The target, a DsrE/DsrF-like family protein from Halobaculum: MRTVFHVSTVDQLSYVDAKVTNLLADDAVDVRAVVVVVDSPAVVDAAAEGDGRERVEAILAAGDGETAGDSGAETAFRVCSNALRGATATLTDLPARVEAASSGVGELTRLQGGGWAYIRP

The starting binder, a 118-residue nanobody: QVQLQESGGGLVQAGGSLRLSCAASGYTGSFEAMGWYRQAPGKEREFVAAIRYSGSTYYADSVKGRFTISRDNAKNTVYLQMNSLKPEDTAVYYCAASEFLFRRFDYWGQGTQVTVSS

Predicted complex (target, then binder):
Amino acid sequence: MRTVFHVSTVDQLSYVDAKVTNLLADDAVDVRAVVVVVDSPAVVDAAAEGDGRERVEAILAAGDGETAGDSGAETAFRVCSNALRGATATLTDLPARVEAASSGVGELTRLQGGGWAYIRP
Amino acid sequence: QVQLQESGGGLVQAGGSLRLSCAASGYTGSFEAMGWYRQAPGKEREFVAAIRYSGSTYYADSVKGRFTISRDNAKNTVYLQMNSLKPEDTAVYYCAASEFLFRRFDYWGQGTQVTVSS
């Protein structure tokens, strides 16, 4: 299974990493890919430094396959290009593995159309 | 039926360049990852490069700085520009695609031979 988390608020960023961890640890579901999509300039700025940055790094690290002897899950973190234009931070201010999407809603539409489950935390 | 078709392989002298292409057909969406693996005679298949839908790229250490991966998302097509080719790059190059991020490639091409002469 593949899951996308839709994060629009700084409050959601403050705990989405725990939700990613809980999903990947749930033996009842076979989730092998998780993407977090951010569509708000405030969340982009929060992800660039401090606690928000550490949470993004934790999400990315959760997919590094520390249990690598098997089919470990992969994770990605993507930011809306429209939100980037509205933010103070730039893509280079974010953790190196963070990606830009053409738009948040476009990326969410594409992923859901490709069979990804949708979660708004 | 999903099919991956490689093209652009051939014989090239050391120091030369080659551009591989791979087009996917029979898939209604866009792949989350596309990439290239290679297999030399008597060796295990090894990772070369991958690219996500977003444009994020990943390379094996042996090809960094010499190879460039790119993709056209609208055409479900991935490209590998191979520069400064060495005899050690001689292999069958396989196109791969994934509905996951990039550690799980479930779709494979038939391969294209690249031969680098000294």

The site spans several target strands and the helices and loops beside them. It is highly charged, with target arginines R2, R32, R78 and R110 and glutamates E74 and E99 alongside nonpolar residues such as A33 and W116. The nanobody meets it with all three binding loops, CDR1, CDR2 and CDR3. Residues are numbered sequentially along each chain, not by an antibody scheme.

All structures and binding changes here are computed, not measured in the lab. Each trial makes one or more replacements in the parent sequence, meaning the best design so far, and is compared with it.

## Trial 1: E32→T

With E32→T, predicted affinity is diminished versus the parent sequence. Binder E32, in CDR1, forms salt bridges with target R78 and R110 and rests against target W116. Threonine is shorter and neutral, so it cannot pair charges with the arginines. That may be why the variant has no reliable modelled position on the target.

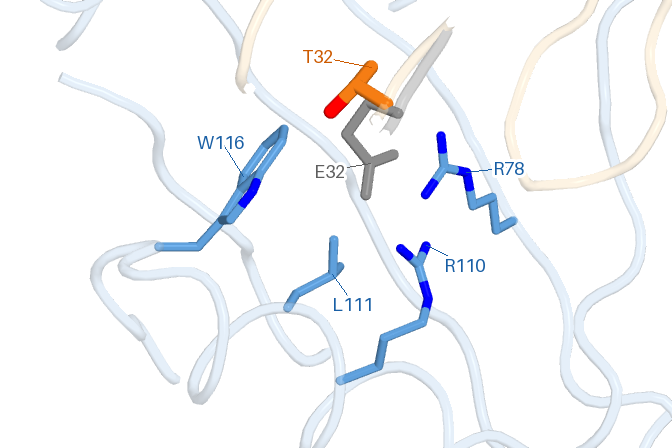
E32→T overlaid on the parent's pose near target R78, R110 and W116, with the old side chain gray, the new one orange and target residues blue. Throughout, dashed lines are the polar contacts of just the one model drawn; the discussion ignores those that don't recur across predictions.

## Trial 2: E32→D + R52→E

The E32→D + R52→E variant is predicted to bind the target worse, and its placement is uncertain. Aspartate keeps the charge facing target R78 and R110 but has less reach. In CDR2, binder R52 lies near target R78 and R97 and pairs with target E99. Glutamate could suit those arginines but would repel E99. Either replacement may be responsible.

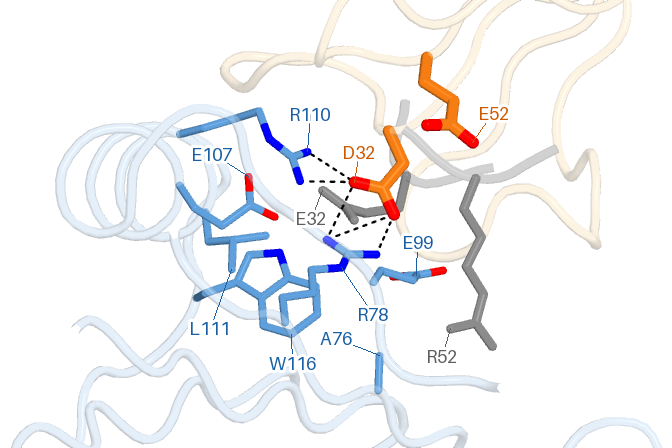
E32→D + R52→E, with target R78, E99, R110 and W116.

## Trial 3: E32→I

Predicted binding after E32→I is reduced. Isoleucine could in principle lie against target W116, but it offers no charge to target R78 and R110. No dependable complex emerges, suggesting that nonpolar surface does not make up for the salt bridges.

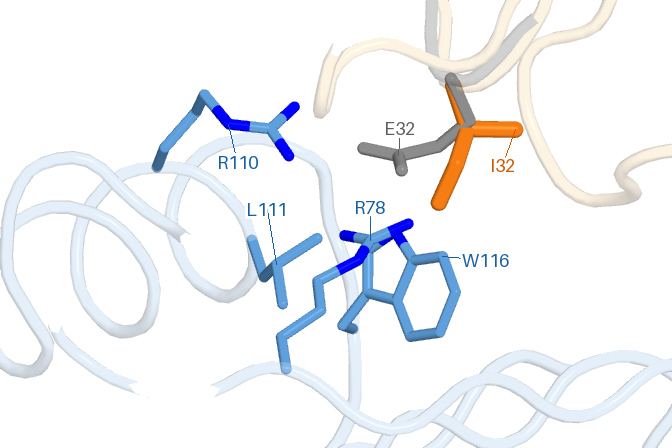
E32→I overlaid on the parent's pose, with target R78, R110 and W116.

## Trial 4: R103→Y

With R103→Y, modelled affinity falls below that of the parent sequence. Binder R103, in CDR3, hydrogen-bonds to the backbone of target D64 and A73, and holds target E74 through a salt bridge, packing and a backbone hydrogen bond. A rigid, neutral ring probably cannot reproduce this network, though the variant's own contacts are unresolved.

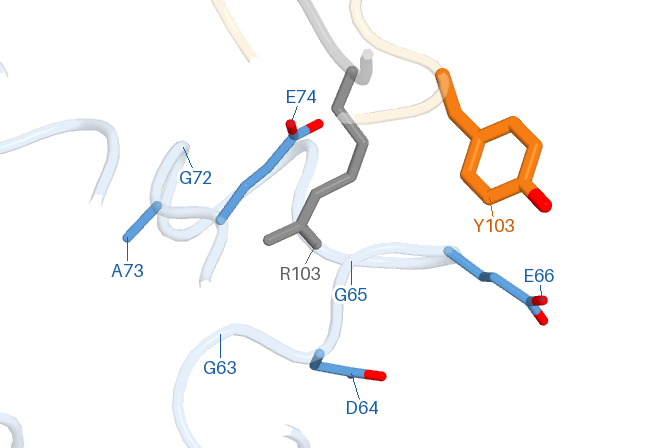
R103→Y, with target G63, D64, A73 and E74.

## Trial 5: S56→D + R104→Y

The S56→D + R104→Y variant is expected to bind worse. Binder S56, in CDR2, hydrogen-bonds to target E99, which an aspartate would tend to repel. In CDR3, tyrosine removes the positive charge that binder R104 holds near target R32. Repulsion between the acids is a plausible cause, but the variant docks uncertainly and the two effects cannot be separated.

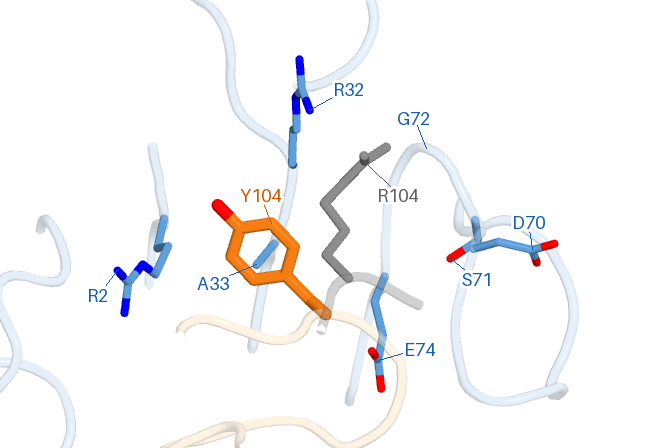
R104→Y, with target R32, G72 and E74.

## Trial 6: R104→H

Computed binding after R104→H is about unchanged. The arginine's like-charge encounter with target R32 gives way to a histidine that touches target R32 and E74 and hydrogen-bonds to the backbone of target G72. These contacts look more favorable but bring no clear gain, so the starting design remains the parent sequence.

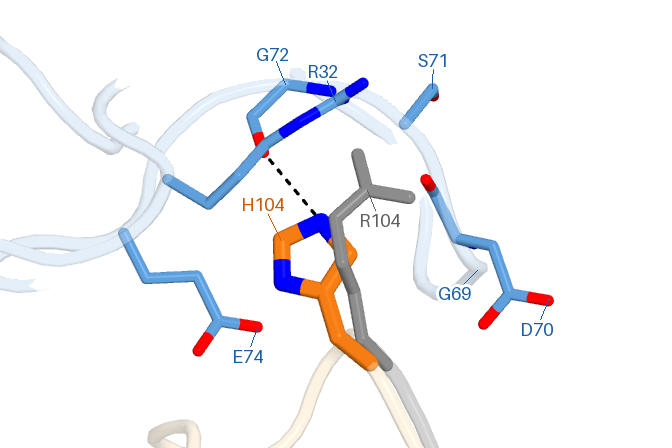
R104→H, with target R32, G72 and E74.

## Trial 7: Y53→F + F100→Y

With Y53→F + F100→Y, predicted affinity is improved over the parent sequence. CDR2 loses a hydroxyl and CDR3 gains one, while both keep their rings. Binder F53 still lies against target R110, and binder Y100 against target R2, R32 and A33, as suits flat rings beside arginines. The unchanged partners do not explain the gain, and neither replacement can be credited alone. Both are carried forward.

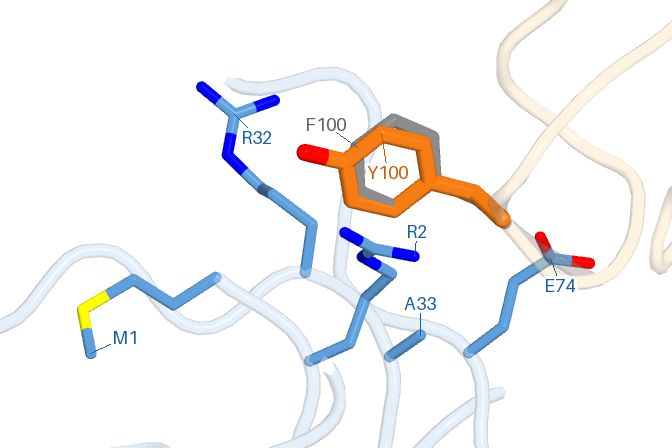
F100→Y, with target R2, R32 and A33.

## Trial 8: R103→M

The R103→M variant is predicted to bind worse. In the new parent sequence, binder R103 hydrogen-bonds to the backbone of target G63 and lies along target E74. Methionine keeps only the backbone hydrogen bond to E74, which needs no particular side chain. A new contact between binder S30 and target R110 apparently does not repay the loss of arginine's polar tip.

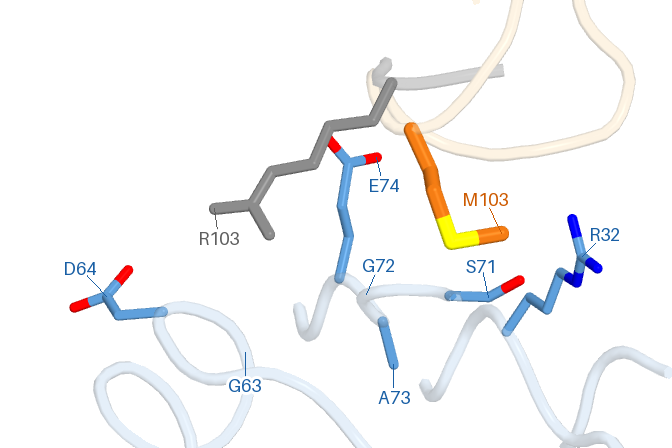
R103→M, with target G63, D64 and E74.

## Trial 9: F53→R

Modelled binding after F53→R is reduced. The binder ring that leans on target R110 becomes a positive side chain beside a positive partner. Repulsion is a reasonable inference, although the variant cannot be placed with confidence.

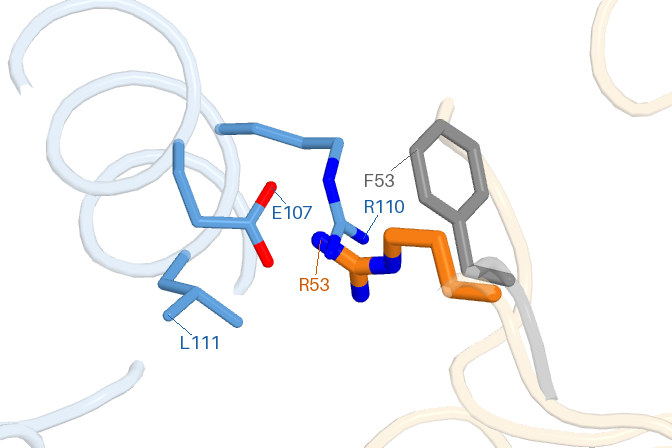
F53→R overlaid on the parent's pose, with target E107, R110 and L111.

## Trial 10: E32→L

With E32→L, predicted affinity is greatly diminished versus the parent sequence. Leucine cannot form the salt bridges to target R78 and R110, and no convincing complex results. Together with threonine and isoleucine, it suggests that this binder position needs its negative charge.

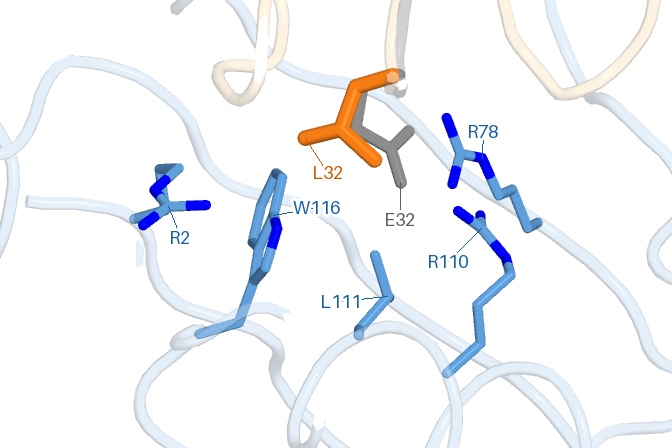
E32→L overlaid on the parent's pose, with target R78, R110 and W116.

## Trial 11: Y58→F

The Y58→F variant is expected to bind the target better. Neither ring at this CDR2 position makes a lasting target contact, but nearby binder S56 now fits against target E99. Removing the hydroxyl may help indirectly, by changing how the loop sits. F58 joins the parent sequence.

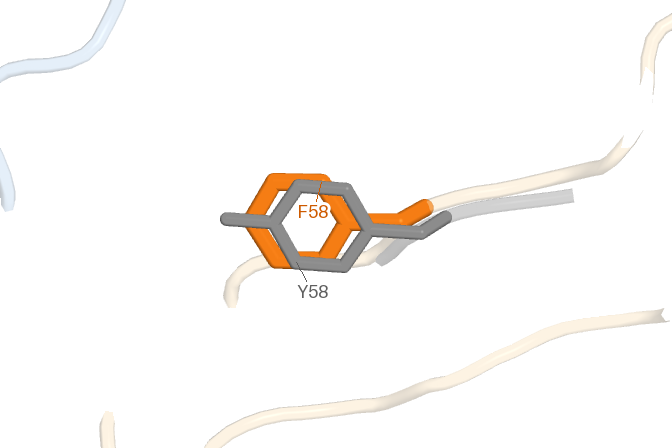
Y58→F, with no target residue near enough to be drawn.

## Trial 12: R52→N + L101→Y

Computed binding after R52→N + L101→Y is sharply reduced, with no trustworthy bound arrangement. In the parent sequence, binder R52 forms salt bridges with target E74 and E99 despite lying near target R78. Binder L101, in CDR3, nestles among target A33, V35, E74, T75 and A76. Asparagine gives up the charge and tyrosine may be too bulky, so either could contribute.

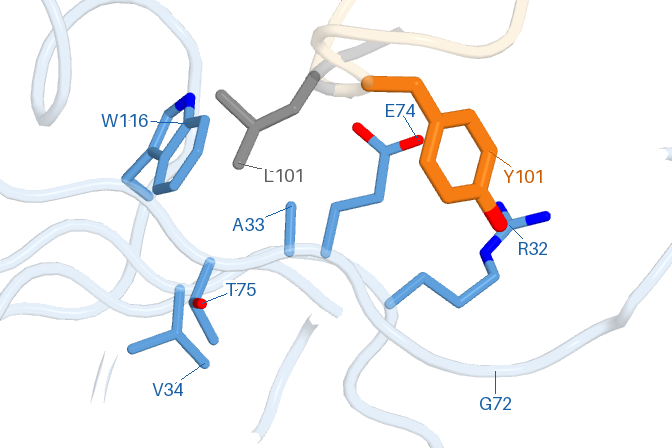
L101→Y, with target A33, E74, T75 and W116.

## Trial 13: F102→N

With F102→N, predicted affinity is greatly improved over the parent sequence. This CDR3 residue makes a backbone hydrogen bond to target E74 both before and after. Its neighbors change, however: binder R103 regains its salt bridge with E74, while binder L101 loses contact with target A76. A small polar residue may let the loop settle better than a large ring that finds nothing on the target to lie against. N102 is carried forward.

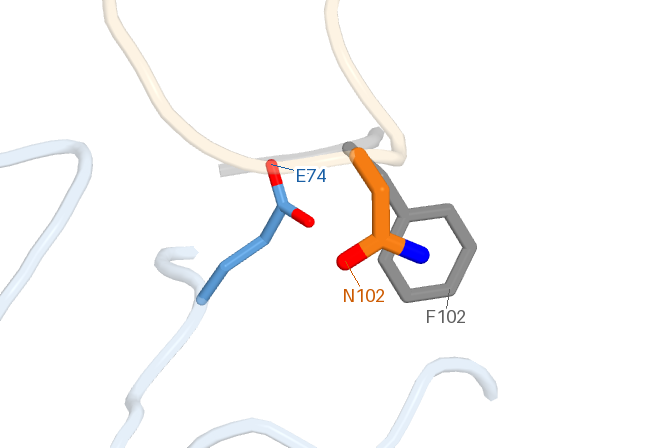
F102→N, with target E74.

## Trial 14: L101→Y

The L101→Y variant is predicted to bind far worse. Binder L101 now sits against target A33, E74 and T75, and with tyrosine there the docking becomes unreliable. This replacement is therefore damaging even with binder R52 intact, probably because the ring does not fit the space.

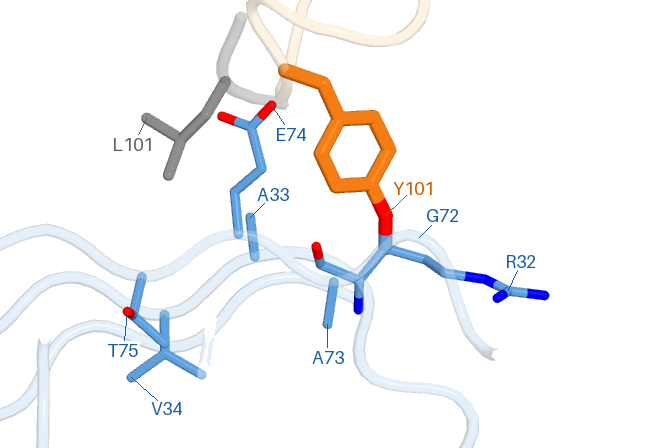
L101→Y, with target R32, A33, E74 and T75.

## Trial 15: L101→I

Modelled binding after L101→I is much reduced. Isoleucine keeps leucine's partners and adds target V35 and A76, plus a backbone hydrogen bond to target E74. Binder S30 also reaches target R110, and binder R52 no longer crowds target R78. However, binder S54 and S56 lose their packing against target E99. Branching closer to the backbone may shift the nanobody at CDR2's expense, so extra local contacts can mislead.

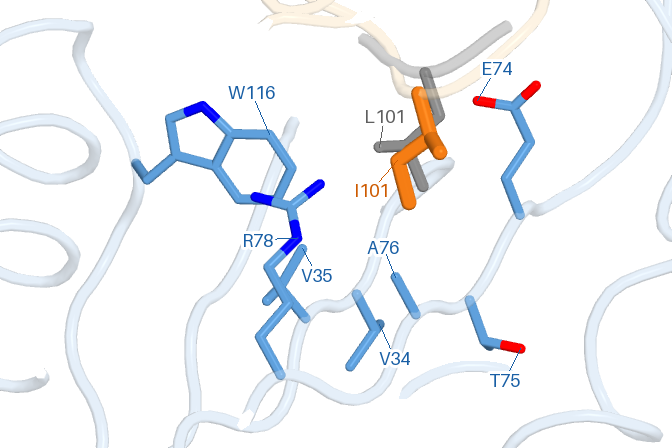
L101→I, with target V35, E74, T75 and A76.

## Trial 16: S54→G

With S54→G, expected affinity drops far below that of the parent sequence. Binder S54, in CDR2, sits against target E99 and hydrogen-bonds to it, whereas glycine only grazes target A100. Losing the hydroxyl is the likely cost, and glycine may also loosen the loop.

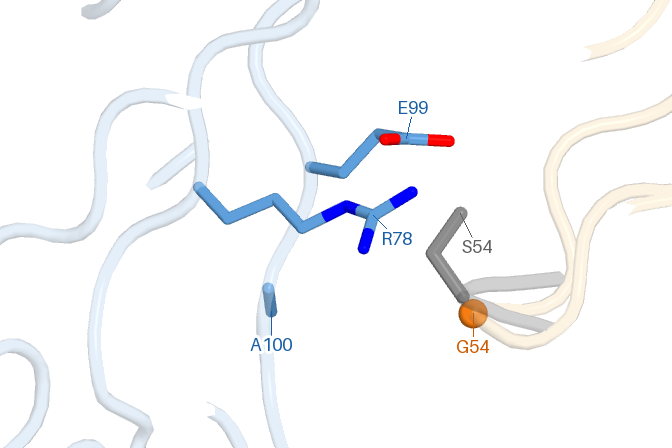
S54→G, with target R78, E99 and A100.

## Trial 17: F53→Q

The F53→Q variant is predicted to bind worse. Glutamine stays in contact with target R110 and even adds a hydrogen bond to it. That bond seems to be worth less than an aromatic face, which can attract arginine's flat, charged end through a cation–π interaction.

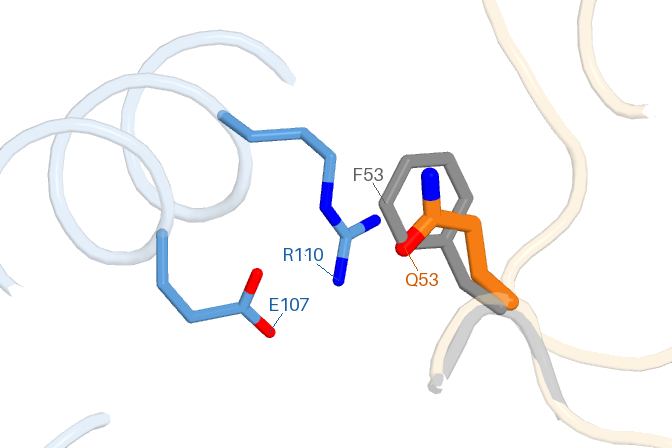
F53→Q, with target E107 and R110.

## Trial 18: N102→T

Computed binding after N102→T is essentially unchanged. Threonine keeps the backbone hydrogen bond to target E74 and adds another bond to it, while binder R103 loses its salt bridge there. Binder F47 meets target A68, and binder R52 bonds to the backbone of target T75 but approaches the like charge of target R97. These shifts may cancel, and they suggest that the R103 salt bridge is not the whole benefit of N102. The parent sequence keeps asparagine.

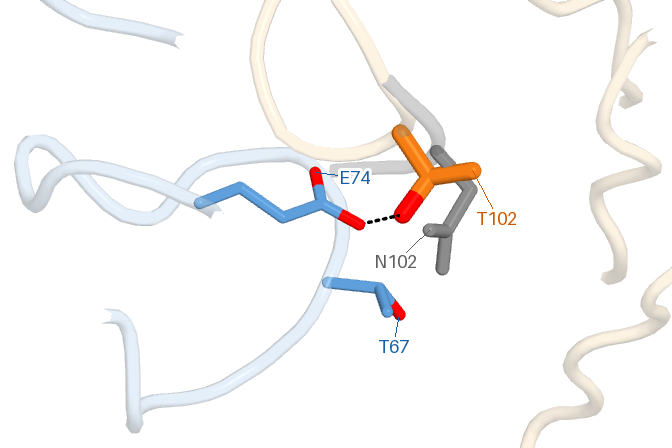
N102→T, with target T67 and E74.

## Trial 19: F53→L

With F53→L, predicted affinity is greatly diminished versus the parent sequence. Leucine still touches target R110, and binder L101 gains a contact with target W116, so the contacts alone do not explain the drop. Given the arginine and glutamine results, the likely reading is that R110 favors an aromatic partner over a merely nonpolar one.

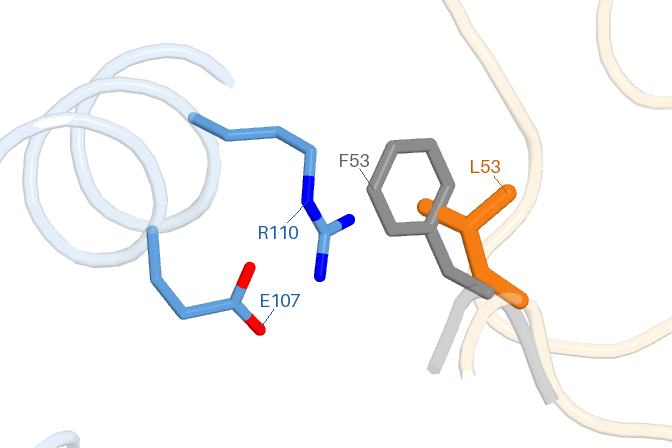
F53→L, with target E107 and R110.

## The final design and what the target favors

The best design is the one from trial 13. It carries Y53→F + Y58→F + F100→Y + F102→N, has a confidently modelled interface, and is predicted to bind far better than the starting nanobody.

Its sequence: QVQLQESGGGLVQAGGSLRLSCAASGYTGSFEAMGWYRQAPGKEREFVAAIRFSGSTFYADSVKGRFTISRDNAKNTVYLQMNSLKPEDTAVYYCAASEYLNRRFDYWGQGTQVTVSS

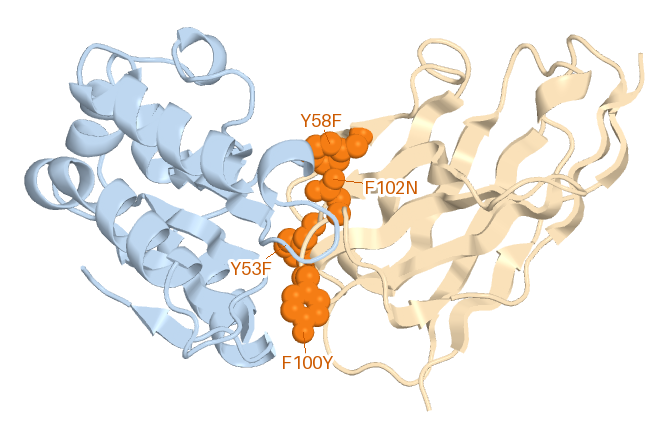
The whole final complex, with the target pale blue, the binder pale orange and side chains that differ from the start as orange spheres.

The predictions favor a binder that meets the target's arginines with an acid and aromatic rings. Binder E32 pairs with target R78 and R110, binder F53 lies against target R110, and binder Y100 covers target R2, R32 and A33. The target's glutamates call for positive charges and hydrogen-bond donors: binder R52, S54 and S56 surround target E99, while binder R103 and the CDR3 backbone hold target E74.

Around these contacts, the predictions favor leucine at binder position 101, a small polar residue such as asparagine or threonine at 102, and phenylalanine over tyrosine at 58. Position 104 accepts arginine or histidine. They disfavor a neutral residue at binder position 32, a non-aromatic one at 53, glycine at 54, and giving up the arginine at 103. At 101 they disfavor both a bulky ring and a change as small as leucine to isoleucine.